The starting design is a 67-residue minibinder that lays two helices against a largely helical surface of its target, an RtcB family protein from Frankia sp. CN4.

Target sequence: MNDPDRLDAIAARMVTAQRANRGARHLANAAVELGEPVETASVAIILDEYRQAYREVHRVLTSGDPEDILYLVARMDPVVTGGTGGTGGTGV

Starting binder: SAEEAMFDALIRIMTELKKSNATEEMKYDVVQVLRRAAKLGLSADELMRDYERVVAKHKRLARARAQ

On the binder's first helix, Phe7 sits among target Met14, Gln18, Tyr50 and Met76, while Lys18 pairs with target Asp77. The second helix covers the target from His58 to Leu70. All structures and outcomes here are model predictions, so experiments might tell a different story.

## L10F+L34M

Binder Leu10 rests on target Leu61, and binder Leu34 grazes target Ile69. Is L10F+L34M a gain, a loss or a wash?

A large predicted loss, so the starting design remains the current lead. The variant cannot be placed reliably, leaving no contacts to explain why.

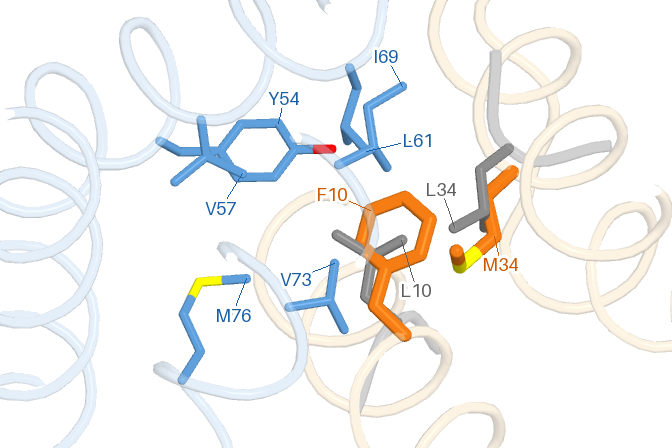
L10F+L34M near target Leu61 and Ile69, with old side chains gray, new ones orange and target residues blue. Only one of the repeated predictions is pictured each time, with dashes for its possible hydrogen bonds; some don't hold up in repeat predictions, and the text doesn't count them.

## M6E+F7V

Binder Met6 lies on target Tyr54, and binder Phe7 on target Met14, Gln18, Tyr50 and Met76. Does M6E+F7V compromise predicted binding?

Yes, it does. Glu6 keeps the Tyr54 contact and adds a hydrogen bond, but Val7 reaches only target Met14 and Tyr54, and binder Met14 loses target Ala74. Valine may be too small to replace the ring.

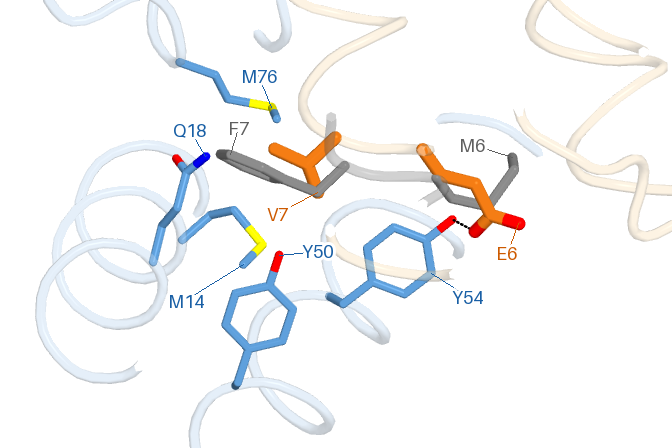
M6E+F7V beside target Met14, Tyr50 and Tyr54.

## F7Q+K39E

This variant replaces the same Phe7 ring, along with binder Lys39, which touches target Thr62. Does F7Q+K39E bring stronger predicted binding?

No, modelled binding weakens sharply, and no dependable pose emerges. Polar glutamine may suit the target's two methionines poorly, though the charge reversal could also contribute.

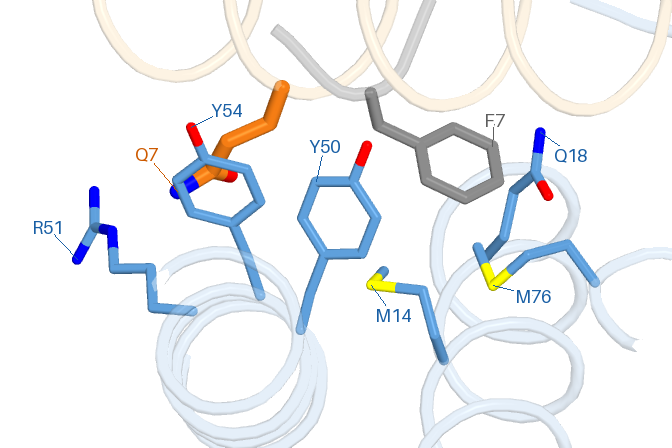
F7Q among target Met14, Gln18, Tyr50 and Met76.

## E4L+K27M

Binder Glu4 hydrogen-bonds to target Asn21, forms a salt bridge with target Arg25 and touches target Tyr50. Binder Lys27 leans on target Leu70. What happens with E4L+K27M?

Predicted binding stays about level, and neither swap is kept. Leu4 retains only Tyr50, while Met27 still meets Leu70. The pose shifts: binder Glu3 leaves Tyr50, and binder Phe7 trades target Gln18 and Met76 for Ala53, Tyr54 and Val57. The new packing may offset the lost polar bonds.

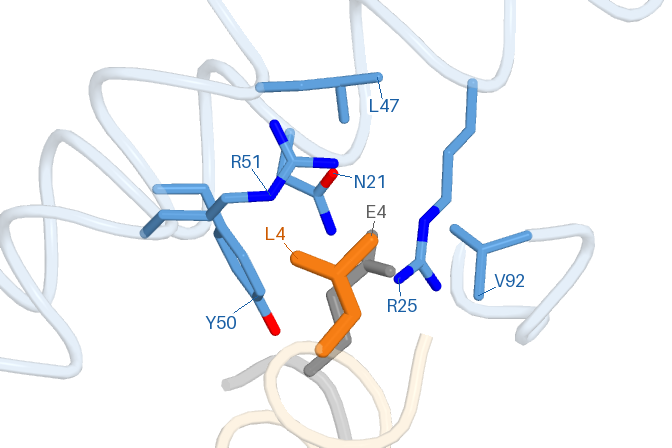
E4L beside target Asn21, Arg25 and Tyr50.

## E3F+R35L

Binder Glu3 lies against target Tyr50 and Tyr54, and binder Arg35 hydrogen-bonds to the backbone of target Gly64. Imagine the current lead with E3F+R35L: how would its affinity compare?

Predicted affinity is far lower, and the binder's placement is uncertain. Leucine's side chain cannot bond to that loop as arginine's does, which is one possible cause.

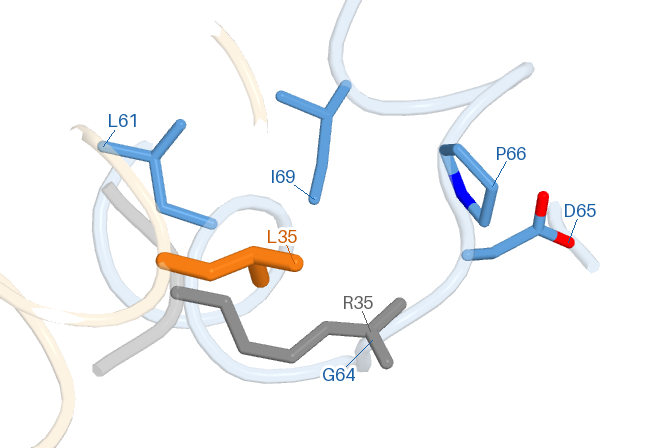
R35L near target Gly64, Asp65 and Pro66.

## E3R+A38W

Binder Glu3 touches those two tyrosines, while binder Ala38 sits on target Leu61 and hydrogen-bonds through its backbone to target His58. Gain, loss or wash for E3R+A38W?

A predicted loss, with no trustworthy pose. Tryptophan may be too bulky for so close an approach, but its effect cannot be separated from arginine's.

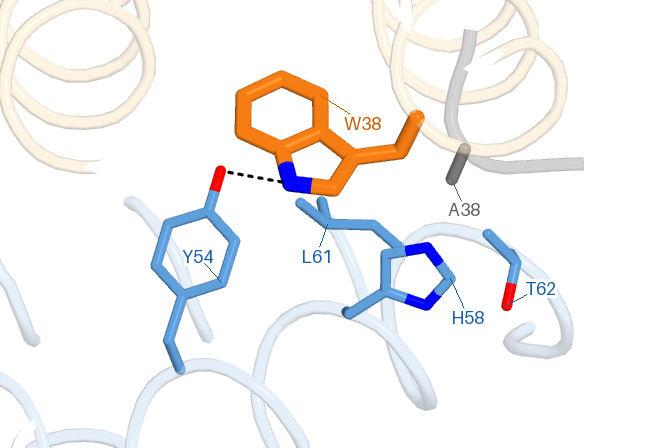
A38W beside target His58, Leu61 and Thr62.

## E3G+F7Y

Binder Glu3 and Phe7 both touch target Tyr50, with the ring also reaching target Met14, Gln18 and Met76. Does E3G+F7Y compromise predicted binding?

No, it roughly matches the current lead, which stays. Tyr7 keeps the latter three contacts and hydrogen-bonds to the Met76 backbone. Gly3 bonds through its backbone to Tyr50, although binder positions 3, 4 and 7 stop packing there. Preserving an aromatic ring probably helps.

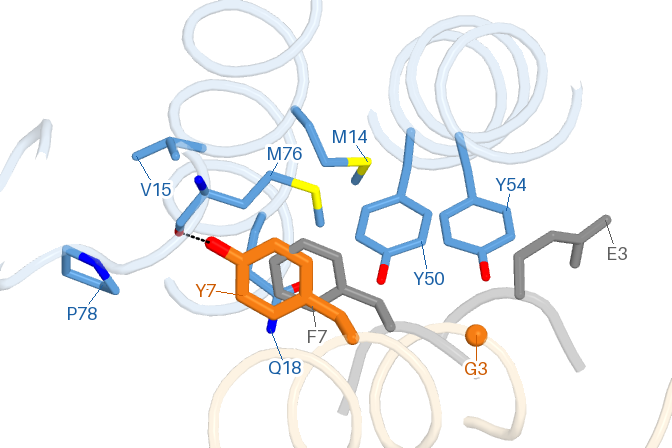
E3G+F7Y near target Gln18, Tyr50 and Met76.

## L10F+V31Y

Binder Leu10 meets target Leu61, and binder Val31 nestles among target Pro66, Ile69 and Leu70. Does L10F+V31Y strengthen predicted binding?

No, it weakens it greatly, leaving the pose unresolved. Both swaps add bulk, so crowding is plausible. Both Phe10 variants fare badly, though neither isolates that swap.

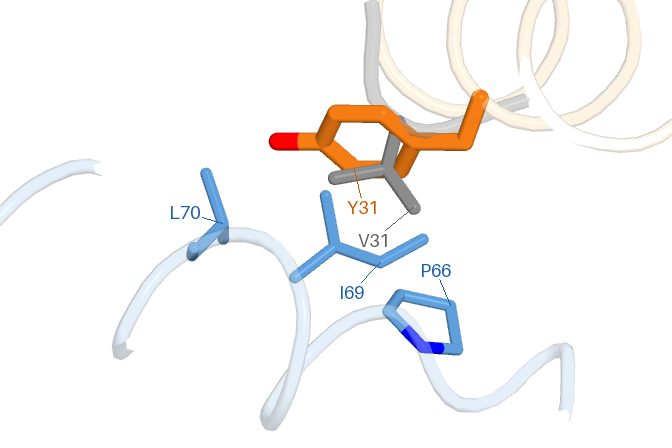
V31Y against target Pro66, Ile69 and Leu70.

## V31T+A38S

Binder Val31 occupies that same nonpolar patch, and binder Ala38 contacts target His58 and Leu61. What happens when the binder carries V31T+A38S?

Modelled binding deteriorates steeply, with no reliable placement. Sizes change little, so the likelier cost is putting hydroxyl groups against hydrocarbon surfaces.

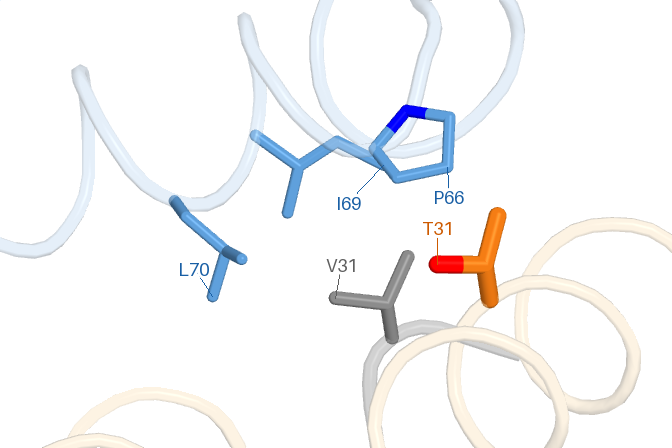
V31T beside target Pro66, Ile69 and Leu70.

## E4F+V31A

Binder Glu4 engages target Asn21, Arg25 and Tyr50, while binder Val31 meets target Pro66, Ile69 and Leu70. How would a version differing only by E4F+V31A compare?

Its predicted affinity is higher, and it becomes the current lead. Phe4 gives up the salt bridge and lies against target Asn21, Leu47 and Tyr50. Ala31 keeps Pro66 and Leu70, while binder Leu34 now settles onto Ile69. The smaller residue may let the helix sit closer, though either swap could drive the gain.

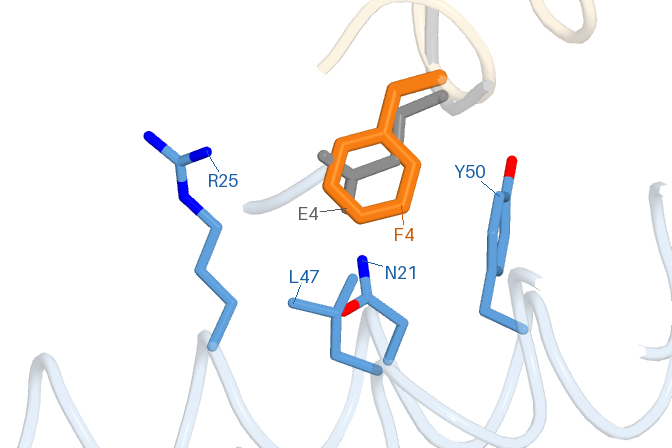
E4F among target Asn21, Arg25, Leu47 and Tyr50.

## A31D+L34A

Binder Ala31 now touches target Pro66 and Leu70, and binder Leu34 touches target Ile69. A quick check on A31D+L34A: gain, loss or wash?

A heavy predicted loss, without a dependable pose. Burying a charge in this nonpolar patch is probably costly, and shortening Leu34 would remove packing too.

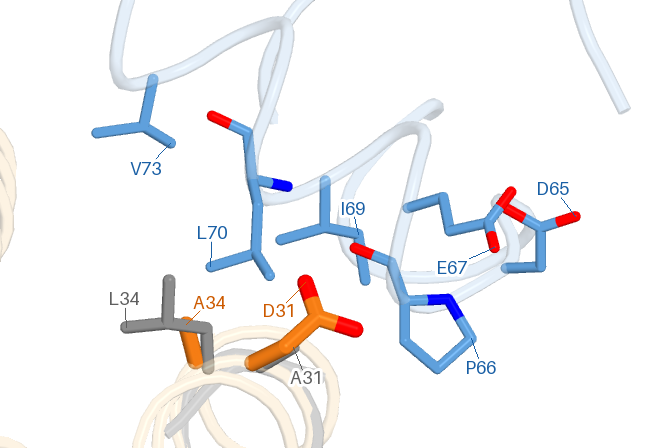
A31D+L34A laid onto the earlier design's pose, near target Pro66, Ile69 and Leu70.

## A5E+Q32I

Binder Ala5 makes no lasting target contact, and binder Gln32 only brushes target Pro66. Does A5E+Q32I compromise predicted binding?

No, it improves it, and this variant becomes the current lead. Glu5 still lacks a steady partner and Ile32 only skims Pro66, though binder Ala31 gains target Ile69. The swapped residues' own contacts do not explain the improvement.

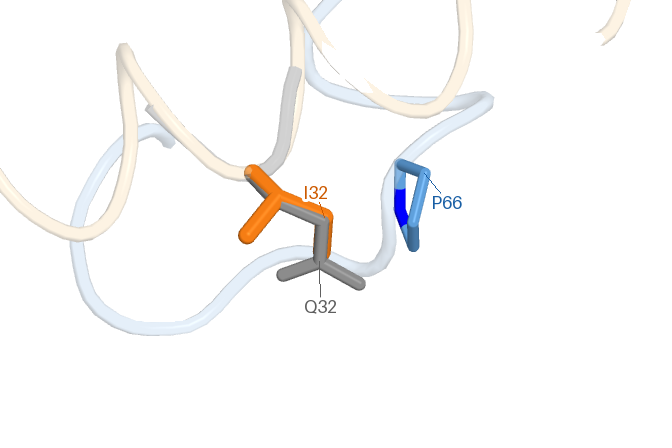
Q32I next to target Pro66.

## Y28E+R35T

Binder Tyr28 rests on target Pro66, while binder Arg35 touches target Thr62 and bonds to the target's Gly64 backbone. Does Y28E+R35T bring stronger predicted binding?

No, computed binding is much weaker. Glu28 has no steady contact, and Thr35 instead touches Gly64 and hydrogen-bonds to the backbone of target Leu61. Losing both the ring against proline and arginine's reach may outweigh that new bond.

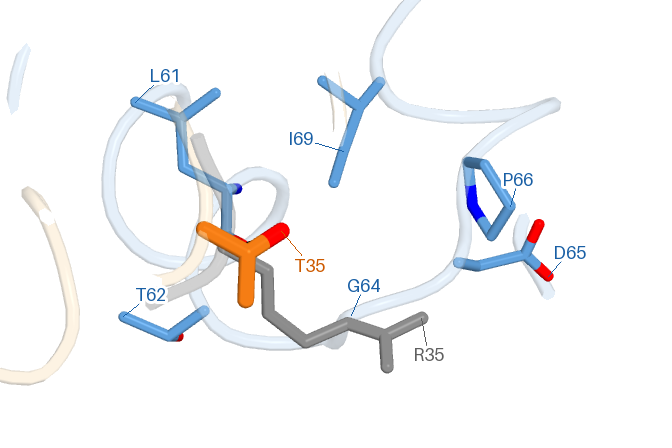
R35T near target Leu61, Thr62 and Gly64.

## E3I+A31I

Binder Glu3 lies on target Tyr54, and binder Ala31 on target Pro66, Ile69 and Leu70. What becomes of binding with E3I+A31I?

It is predicted to deteriorate badly, and the pose is uncertain. Isoleucine may overfill the space alanine occupies, although the swap at position 3 could share the blame.

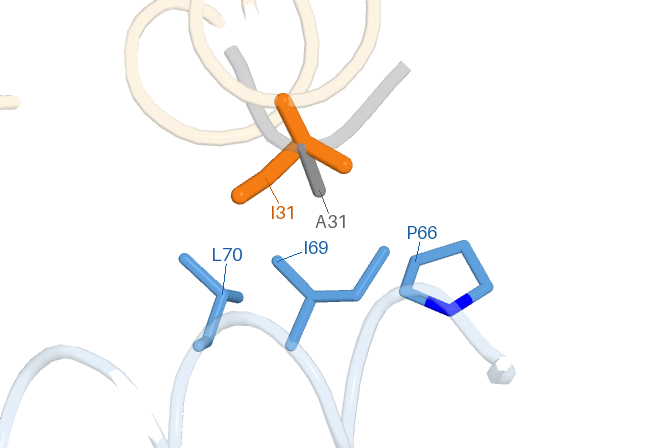
A31I against target Pro66, Ile69 and Leu70.

## Y28R+A31V

Binder Tyr28 and Ala31 share target Pro66, with the alanine also meeting target Ile69 and Leu70. Picture the current lead with Y28R+A31V: how would its affinity compare?

Expected affinity is far lower. Arg28 finds no steady partner, and Val31 keeps only Pro66 and Leu70. Binder Leu34 loses Ile69, and binder Ile11 loses target Asp77. Valine may prop the helix away, while removing the tyrosine again costs a proline contact.

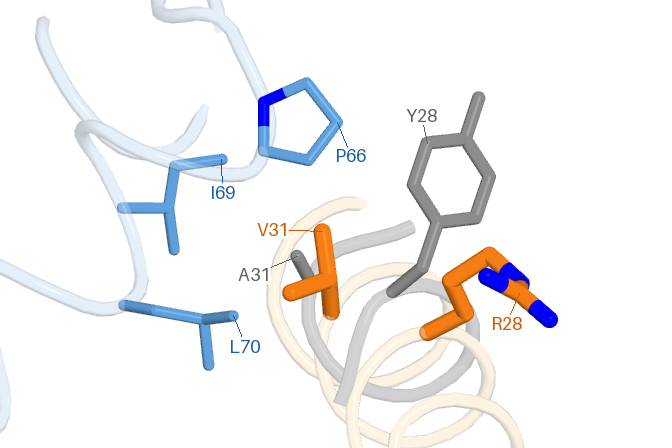
Y28R+A31V beside target Pro66, Ile69 and Leu70.

## F4E+K39L

Binder Phe4 covers target Asn21, Leu47 and Tyr50, and binder Lys39 touches target Thr62. Is F4E+K39L a gain, a loss or a wash?

A predicted wash, so the current lead stays. Glu4 touches Tyr50 and restores the hydrogen bond to Asn21 and the salt bridge with target Arg25, while Leu39 keeps Thr62. Polar bonds and aromatic packing may be comparable at position 4, unless Leu39 masks a difference.

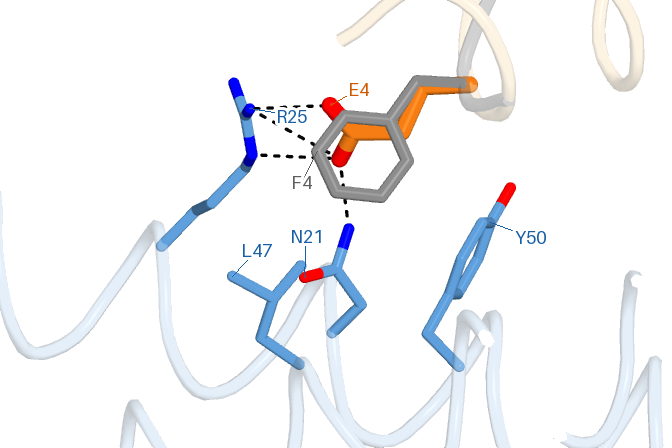
F4E among target Asn21, Arg25, Leu47 and Tyr50.

## What does this target want?

The best design overall carries E4F+A5E+V31A+Q32I. It is predicted to bind far better than the start, with a confidently modelled interface.

Final binder: SAEFEMFDALIRIMTELKKSNATEEMKYDVAIVLRRAAKLGLSADELMRDYERVVAKHKRLARARAQ

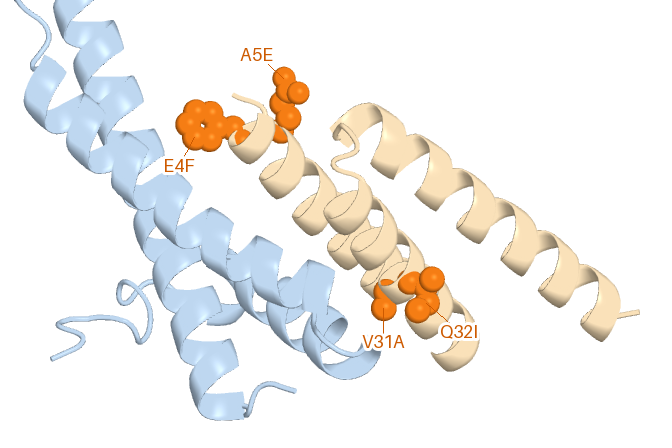
The whole final complex, with the target pale blue, the binder pale orange and side chains that differ from the start as orange spheres.

On the binder's first helix, the predictions favor an aromatic ring at position 7, either phenylalanine or tyrosine, against target Met14, Gln18 and Met76. Binder Leu10, Ile11 and Met14 continue the nonpolar face, and Lys18 pairs with target Asp77, though of these only Leu10 is ever varied. Position 4 appears more permissive, accepting phenylalanine, glutamate or leucine.

On the second helix, they favor a small nonpolar residue at position 31, facing target Pro66, Ile69 and Leu70 and flanked by binder Tyr28 and Leu34. They also favor keeping binder Arg35 for the target's Gly64 backbone, and binder Ala38 close against target His58 and Leu61.

Because the swaps come in pairs, each single-position preference is an inference. Taken together, the predictions argue against removing the binder's rings at 7 or 28, shortening Arg35, enlarging Leu10, or adding bulk or polarity at 31 and 38.